A serine sits at the very start of a helix on this target, with an aspartate on one side and an isoleucine on the other, so that a hydroxyl, a negative charge and a greasy side chain all lie close together. The target is a sequence from a bacterial isochorismatase, possibly a single domain, and the binder is an antibody Fv. Every structure here, and every verdict on whether a mutation helps or hurts binding, is computed rather than measured.

The target sequence: MERTRLTPDRIRADVAEVLGVAPGDVADDVPVIDQGMDSIRLMTLVERWRAEGADIDLMDLAEQPTVARWLTLLAR

The starting design: VH: QVQLVQSGAEVKKPGSSVKVSCEASGVTLIAADFSWVRQAPGQGLEWMGGIIPVFGRTNYAQKFQGRVTITADGLTSTVYMELSRLRSEDTAVYFCARQGSYDNVTSSYLDIWGQGTMVTVSA VL: DIQMTQSPSSLSASVGDRVTITCRASQSVRNFLNWYQQKPGKAPSLLIFSASSLYSGVPSRFSGSGSGTDFTLTISSLQPEDFATYYCQQGSFNISTFGQGTKVEIK

The two are predicted to dock like this:
């Protein structure tokens, strides 16, 4: 498994993709649930980011439910 | 294999409440989302609301806001729908349904359905 | 809430006919449009998701097309078992809406 290459821009692009919006429409400080996130879209991100080496699970993302917090979590 | 099994038919009086259960097997409840959809006799499908257990979030159709409550119990793998202040026009079959899995598609679809629960509201 | 309008409300067709059902959304739902089949006394079953993706186990005579506000379900050669009511459903937000349904009757 490769080490993660998840940059802030890549993370926002992935979030935008699962939400069906442009990357510029993703608000980092708004809870993702209020932007249309659900369990299936969240699991899609978890599986994608784990495949790229991130050590996270569904609850890691759900407990810190904003992109701003995810950027910090995934920078580790 | 995911299966949704609903509680049995109910007969209720106007002004009362009904709570329908939907037991899920083959899925971890916090990793799945659920909807409730009803169908009055001879009528079409009407989405009532849904629950996103991992976020502890429910969403309701405007028509049912204030009368419907959807909950989930992870210990029993059961989703519930409670409809209050029942009227005769609430007579319908009530279905629970699970939101489907994605392979990298963002559409929310209902792929597994319960068998339906008939609720009859009559004086 | 987004309104979904199906057309026609009902139709009669013969086995082997090509059947087309349309669905119009009151505002864009992009490709977040699903199609369901429901037979009398049964729960609905998923046919098409994301406007055009065929759900597992669904016969290839079913197809979907469209994006934005205008969507079409096509049955290329109607079979006796396709006698049912068909619903479109938008799923682009945490609020969902069904069309009113199209009943397909076999002549």
């Amino acid at each position: 498994m490769e080490r993660t290459r998840l940059t802030p821009d890549r993370i926002r692009a992935d979030v935008a993709e699962v939400l069906g919006v442009a990357p510029g429409d993703v608000a980092d400080d708004v809870p993702v649930i209020d932007q249309g996130m659900d369990s299936i879209r969240l699991m899609t991100l978890v599986e994608r980011w784990r495949a790229e080496g991130a050590d996270i699970d569904l609850m890691d993302l759900a407990e810190q439910p904003t992109v701003a917090r995810w950027l910090t979590l995934l920078a580790r | 294999q995911v299966q949704l099994v609903q509680s049995g038919a109910e007969v209720k009086k106007p002004g009362s409440s009904v709570k329908v259960s939907c037991e899920a097997s083959g899925v971890t409840l916090i990793a799945a989302d659920f909807s409730w959809v009803r169908q009055a006799p001879g009528q079409g499908l009407e989405w009532m609301g849904g629950i996103i257990p991992v976020f502890g979030r429910t969403n309701y159709a405007q028509k049912f806001q204030g009368r419907v409550t959807i909950t989930a119990d992870g210990l029993t793998s059961t989703v519930y729908m409670e409809l209050s202040r029942l009227r005769s026009e609430d007579t319908a079959v009530y279905f629970c349904a699970r939101q489907g899995s994605y392979d990298n598609v963002t559409s929310s679809y209902l792929d597994i359905w319960g068998q339906g629960t008939m609720v009859t509201v009559s004086a | 809430d987004i309104q979904m309008t199906q057309s026609p409300s009902s139709l009669s067709a013969s086995v082997g006919d090509r059947v087309t059902i349309t669905c119009r959304a009151s505002q864009s739902v992009r490709n977040f449009l699903n199609w369901y089949q429901q037979k009398p006394g049964k729960a609905p079953s998923l046919l098409i998701f994301s406007a055009s993706s065929l759900y597992s186990g669904v016969p290839s005579r079913f197809s979907g097309s469209g994006s934005g506000t205008d969507f079409t379900l096509t049955i290329s050669s109607l079979q006796p078992e396709d006698f049912a009511t068909y619903y479109c459903q938008q799923g682009s937000f945490n609020i969902s809406t069904f069309g009113q349904g199209t009943k397909v009757e076999i002549k």

Antibody residues carry H: or L: for the heavy or light chain and are numbered sequentially along each chain. Target residues have no prefix.

In the starting model, H:D33 hydrogen bonds to that serine, S39, while lying near the like-charged D38. In CDR-H2, H:I52, H:V54 and H:F55 cover a largely hydrophobic patch, and H:R57 forms a salt bridge with D34. Each candidate is built on the best design so far, called the working design, and compared with it.

## Candidate 1: H:31 and H:33

The variant with A to K at position H:31 and D to E at position H:33 shows reduced predicted binding. In CDR-H1, H:A31 grazes S39, M43 and L58, while H:D33 hydrogen bonds to both the side chain and backbone of S39. The mutant cannot be placed reliably on the target, so there are no new contacts to separate the two effects. The pair is dropped.

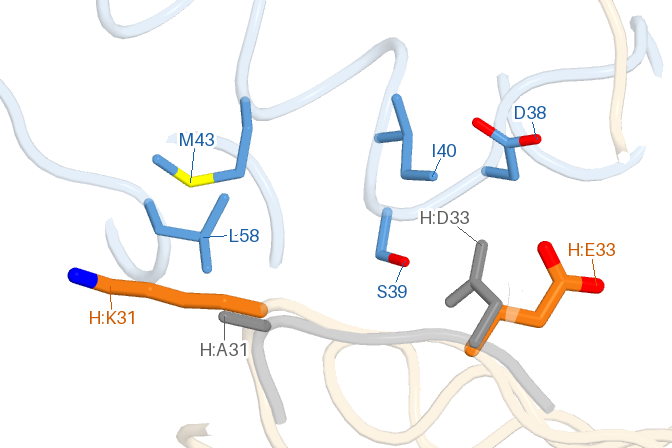
A to K at H:31 and D to E at H:33 near D38, S39 and M43, with old side chains gray, new ones orange and target residues blue. Dashes in these pictures mark polar contacts in a single prediction; the text follows the consensus of the predictions, so the two can differ.

## Candidate 2: L:30

Swapping R to N at position L:30 is expected to leave an equally good binder. The arginine, in CDR-L1, hydrogen bonds to the backbone of G20, whereas the shorter asparagine finds no lasting partner. Elsewhere, H:F55 gains P65 and H:I52 loses D38. The G20 bond appears dispensable, and the working design stays as it is.

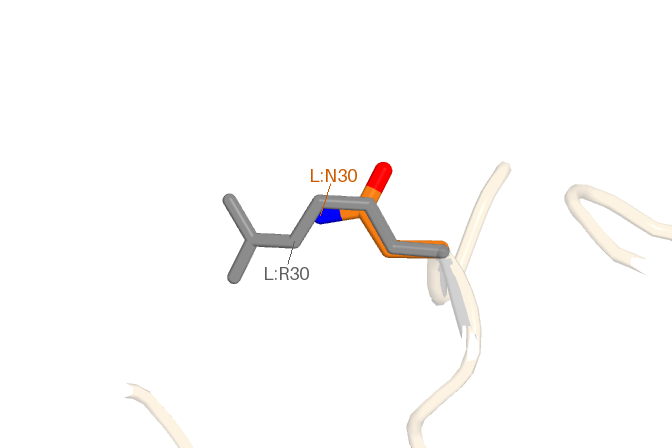
R to N at L:30, with the old binder laid onto the new pose and no target residue close enough to draw.

## Candidate 3: H:108

By the model's reckoning, the variant with S to R at position H:108 binds about as well as the working design. This CDR-H3 serine only brushes D38. Arginine makes a salt bridge with it and a hydrogen bond to the backbone of G36, but also approaches the positive R41, which may cancel the benefit. The mutation is not kept.

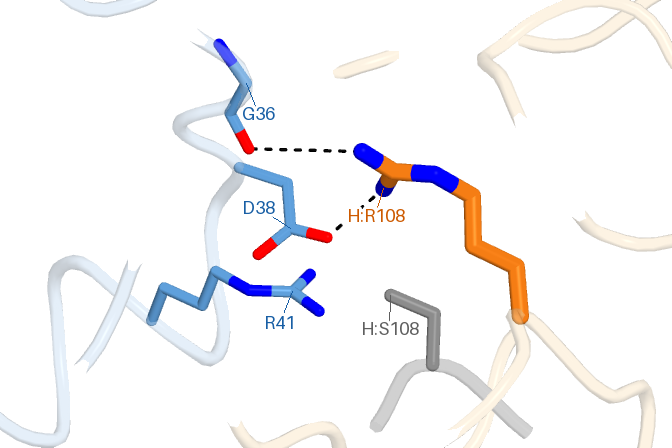
S to R at H:108, beside G36, D38 and R41.

## Candidate 4: H:33

On its own, D to E at position H:33 lowers predicted binding. Aspartate's hydrogen bonds to S39 give way to a complex too uncertain to interpret. Glutamate has the same charge and one more methylene, which suggests that length matters here. H:D33 stays.

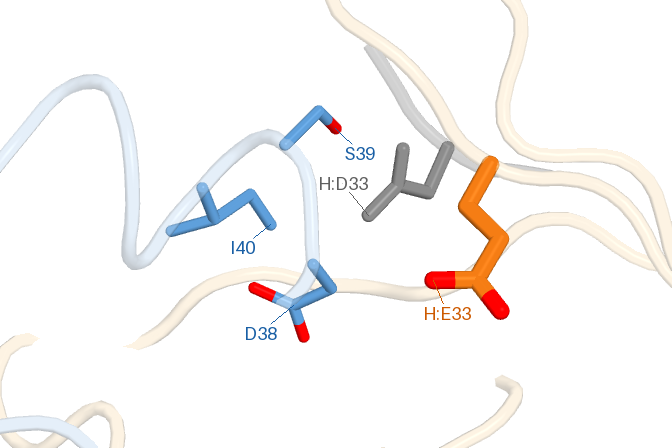
D to E at H:33, beside D38, S39 and I40.

## Candidate 5: H:33 and H:108

Combining D to E at position H:33 with S to R at position H:108 is expected to leave a weaker binder. The original residues bond to S39 and skim D38, respectively, but the mutant settles into no trustworthy arrangement. The arginine evidently does not make up for the glutamate, and the pair is dropped.

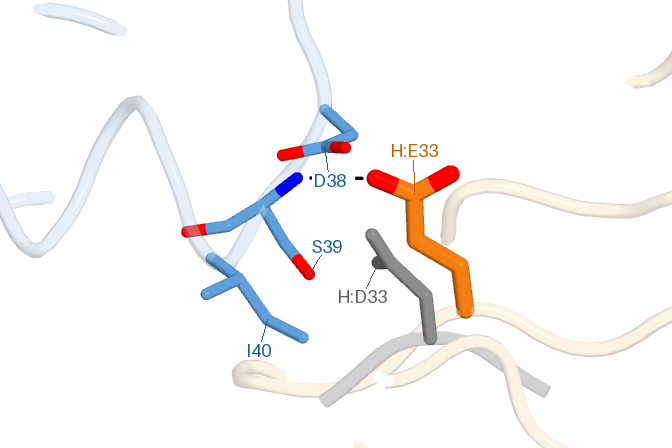
This candidate's D to E at H:33, with D38, S39 and I40.

## Candidate 6: H:33 and L:32

The model rates the variant with D to Y at position H:33 and F to M at position L:32 a far weaker binder than the working design. L:F32 has no stable target contact to lose, whereas H:D33 holds S39. A bulky ring in place of the aspartate is the likelier culprit, though the mutant gives no dependable structure and neither mutation is tested alone. Both are discarded.

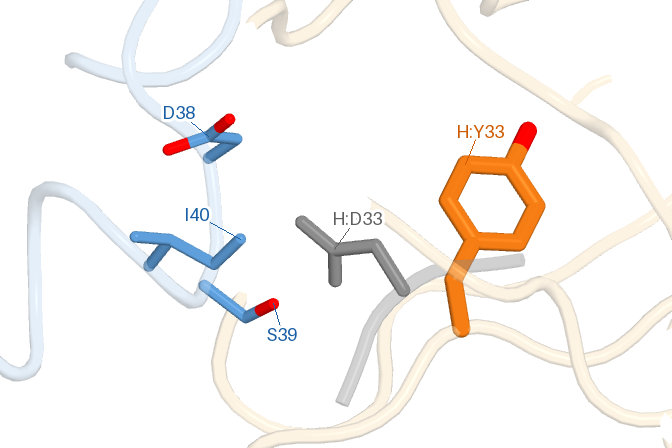
D to Y at H:33, beside D38, S39 and I40.

## Candidate 7: H:30

The variant with I to F at position H:30 shows essentially unchanged predicted binding. Isoleucine in this CDR-H1 spot rests against M59, while phenylalanine makes only glancing contact with S39, L58 and M59. H:I52 and H:F55 also come away from D38. The position seems to tolerate either hydrophobic residue, and H:I30 stays.

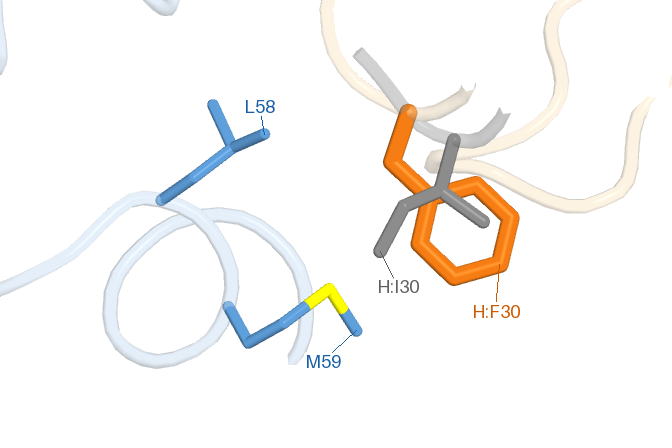
I to F at H:30, beside L58 and M59.

## Candidate 8: H:103 and H:108

Swapping D to V at position H:103 and S to R at position H:108 is predicted to make a stronger binder. H:D103 has no consistent partner, but valine lightly touches T44, and the nearby H:V105 backbone gains a hydrogen bond to R41. H:R108 again replaces a faint touch on D38 with a salt bridge and a bond to the G36 backbone, still close to R41.

Because the arginine alone is about neutral, the valine appears to tip the balance, perhaps by letting CDR-H3 settle without an unpaired charge. Whether it needs the arginine is untested. Both mutations enter the working design.

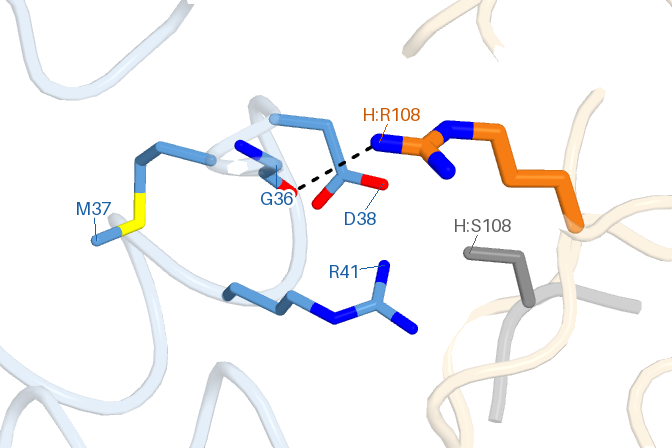
S to R at H:108, with G36, M37, D38 and R41.

## Candidate 9: H:55 and H:57

By the model's reckoning, F to N at position H:55 with R to G at position H:57 gives a far weaker binder. H:F55 lies among V32, I33, M37, D38, L42 and A62, and H:R57 leans on I33 while pairing with D34. The mutant has no credible docked position. A small polar residue and a glycine would plausibly forfeit both the hydrophobic burial and the salt bridge, though their shares of the loss are unknown. Neither is kept.

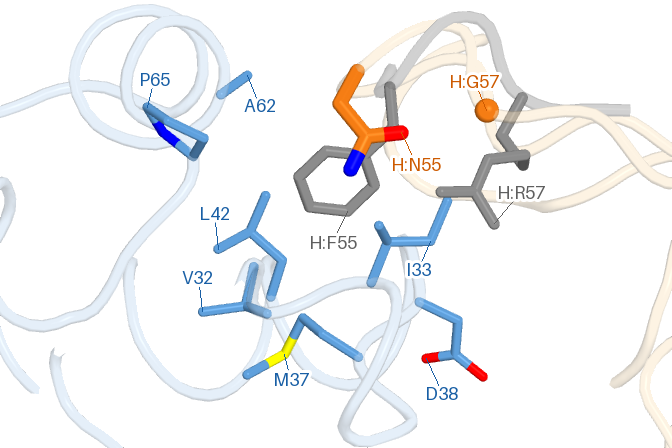
F to N at H:55 and R to G at H:57, with V32, I33, M37, L42 and A62.

## Candidate 10: H:31 and H:55

The variant with A to D at position H:31 and F to W at position H:55 shows greatly reduced predicted binding. Beforehand, H:A31 skims S39 and M43, and H:F55 sits in its hydrophobic patch. Afterward, the model cannot place the antibody with any certainty. Tryptophan may be too large, or aspartate may be unwelcome beside M43. The working design is unchanged.

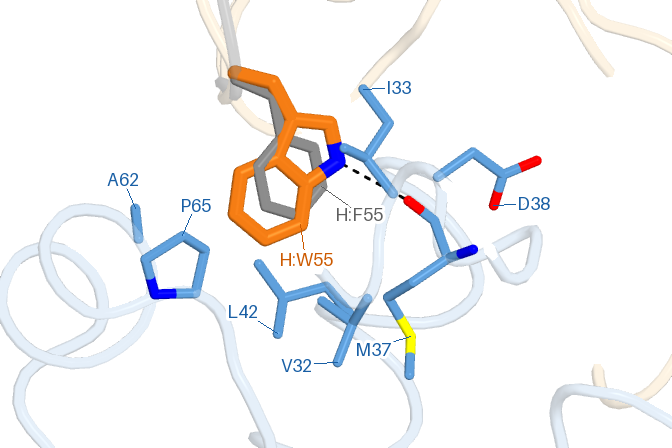
F to W at H:55, with V32, I33, M37, L42, A62 and P65.

## Candidate 11: H:31

Swapping A to K at position H:31 is expected to leave a stronger binder. Where alanine only grazes S39 and M43, lysine lies against M43. No salt bridge appears, so the gain probably comes from lysine's long hydrocarbon stem meeting the methionine. This fits glutamate being the problem in candidate 1, although the background now differs. H:K31 is carried forward.

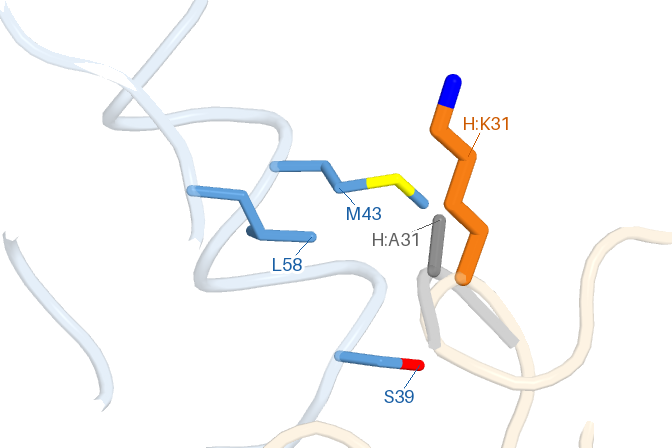
A to K at H:31, beside S39, M43 and L58.

## Candidate 12: H:32 and H:54

The model judges the variant with A to H at position H:32 and V to I at position H:54 a weaker binder than the working design. Histidine, like alanine, just brushes S39. Isoleucine keeps valine's contacts with S39, L42 and L58 and adds M59 and A62, while H:I30 loses L58. The contacts do not clearly explain the decline, though crowding is possible. Both mutations are dropped.

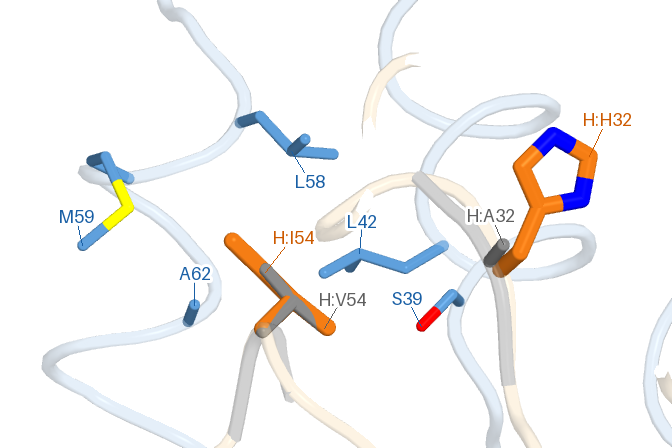
A to H at H:32 and V to I at H:54, with S39, L42, L58, M59 and A62.

## Candidate 13: H:101 and L:30

The variant with S to D at position H:101 and R to W at position L:30 shows reduced predicted binding. H:S101 sits snugly against I40, which aspartate hardly reaches. Tryptophan trades the G20 hydrogen bond for packing against G20 and V21.

Elsewhere, H:V103 meets E47 and H:T106 meets V18 and R41, but H:I30 loses L58 and the H:V105 backbone loses its bond to R41. A charge beside the greasy I40 may be costly, although nothing isolates it. Neither mutation is kept.

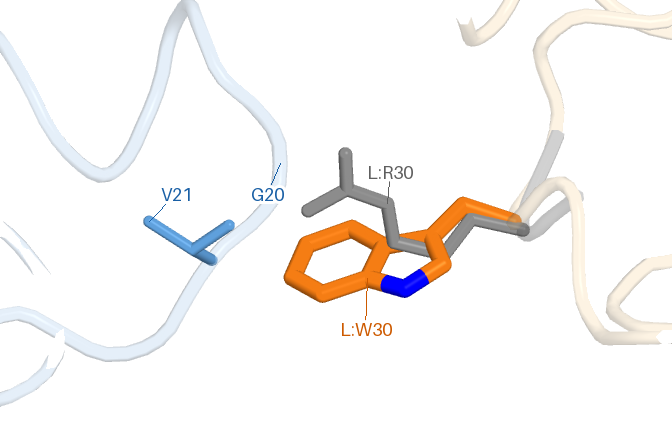
R to W at L:30 beside G20 and V21, with the old binder laid onto the new pose.

## Candidate 14: H:102 and H:106

Swapping Y to V at position H:102 and T to P at position H:106 is predicted to make a stronger binder. H:Y102 has no lasting target contact, but with valine there the backbone hydrogen bonds to R41. H:106 gives up its own backbone bond to R41, and the proline lightly touches L19, G20 and R41.

H:S101 now hydrogen bonds to D38 in place of H:Q99, and H:V103 rests on V18. L:R30 lets go of G20, and H:D33 fits less closely against S39 while keeping its hydrogen bonds. Proline and valine both restrict the backbone, so a better CDR-H3 shape is a reasonable inference. They join the working design as a pair.

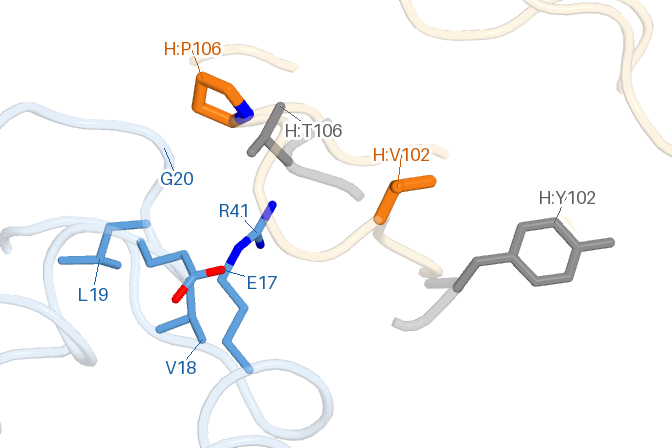
Y to V at H:102 and T to P at H:106, with V18, L19, G20 and R41.

## Candidate 15: L:55

By the model's reckoning, Y to H at position L:55 gives a weaker binder. Neither residue at this CDR-L2 position steadily touches the target, so the effect looks indirect. The backbone bond to R41 moves from H:V102 to H:P106, H:V103 loses V18, and L:R30 regains G20. The tyrosine may help position CDR-H3, and it stays.

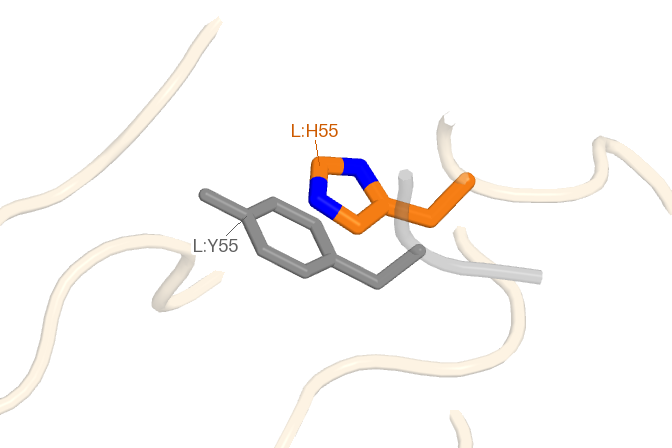
Y to H at L:55, with no target residue close enough to draw.

## Candidate 16: H:105 and H:109

The variant with V to D at position H:105 and Y to W at position H:109 shows reduced predicted binding. The H:105 backbone bonds to R41 either way, and neither ring at H:109 keeps contact with the target. H:N104 even gains a backbone-to-backbone hydrogen bond with E17. The contacts leave this result unexplained, and both mutations are dropped.

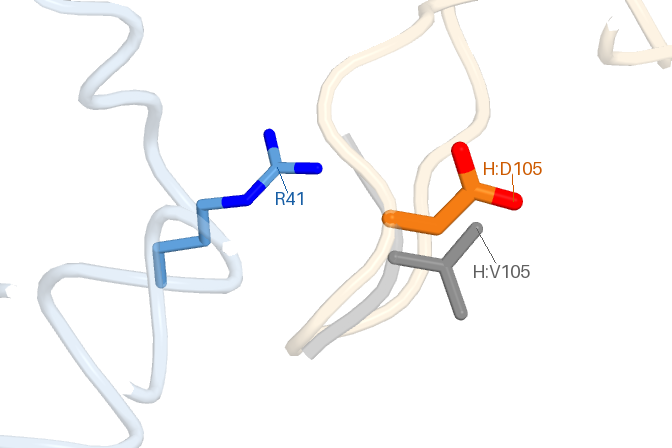
V to D at H:105, beside R41.

## Candidate 17: H:33 and H:105

Swapping D to E at position H:33 and V to D at position H:105 is expected to leave a far weaker binder. Glutamate keeps the hydrogen bonds to S39 and presses against it, still near D38, and H:105 keeps its backbone bond to R41. H:I52 loses D38, which seems too little to explain so large a fall. Both mutations appear in earlier losing candidates, and neither is kept.

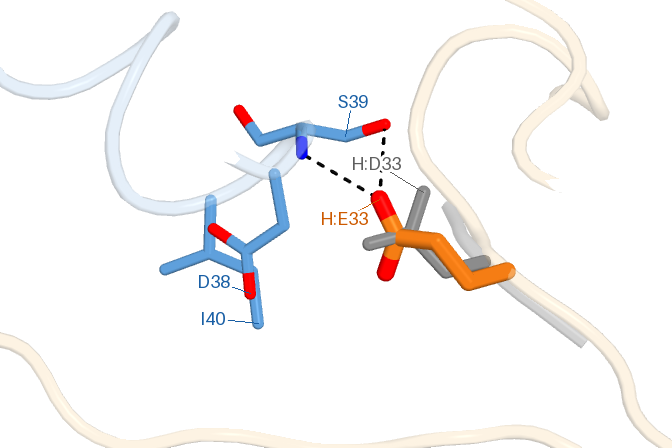
D to E at H:33, with D38, S39 and I40.

## The resulting design

The best design overall is candidate 14: VH: QVQLVQSGAEVKKPGSSVKVSCEASGVTLIKADFSWVRQAPGQGLEWMGGIIPVFGRTNYAQKFQGRVTITADGLTSTVYMELSRLRSEDTAVYFCARQGSVVNVPSRYLDIWGQGTMVTVSA VL: DIQMTQSPSSLSASVGDRVTITCRASQSVRNFLNWYQQKPGKAPSLLIFSASSLYSGVPSRFSGSGSGTDFTLTISSLQPEDFATYYCQQGSFNISTFGQGTKVEIK

It carries A to K at H:31, Y to V at H:102, D to V at H:103, T to P at H:106 and S to R at H:108. Its predicted binding is far better than the starting design's, and its interface is modelled with moderate confidence.

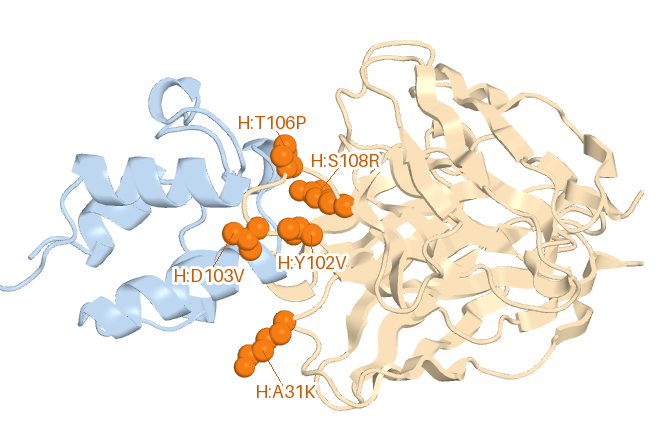
The whole final complex, with the target pale blue, the binder pale orange and side chains that differ from the start as orange spheres.

## What this target wants

Around S39, the predictions favor a short hydrogen-bonding aspartate at H:33, backed by bonds from the H:31 and H:32 backbone. On the hydrophobic surface they favor phenylalanine at H:55, supported by the branched H:I30, H:I52 and H:V54, and a long lysine at H:31 to reach M43. Arginines at H:57 and H:108 pair with D34 and D38, though the latter brings no clear gain alone.

At R41, the models favor hydrogen bonds from the CDR-H3 backbone, at H:102, H:105 and H:107. The preferred loop has valines at H:102, H:103 and H:105 and proline at H:106, with the small polar H:S101 and H:N104 bonding to D38 and E17.

The predictions argue against enlarging H:33 and against histidine at L:55, even though that position makes no steady contact. Candidates that alter H:54, H:55 or H:57 also fare worse, as does every candidate that adds an aspartate, whether at H:31, H:101 or H:105. Those mutations all come paired with another, so they are grounds for caution rather than separate verdicts.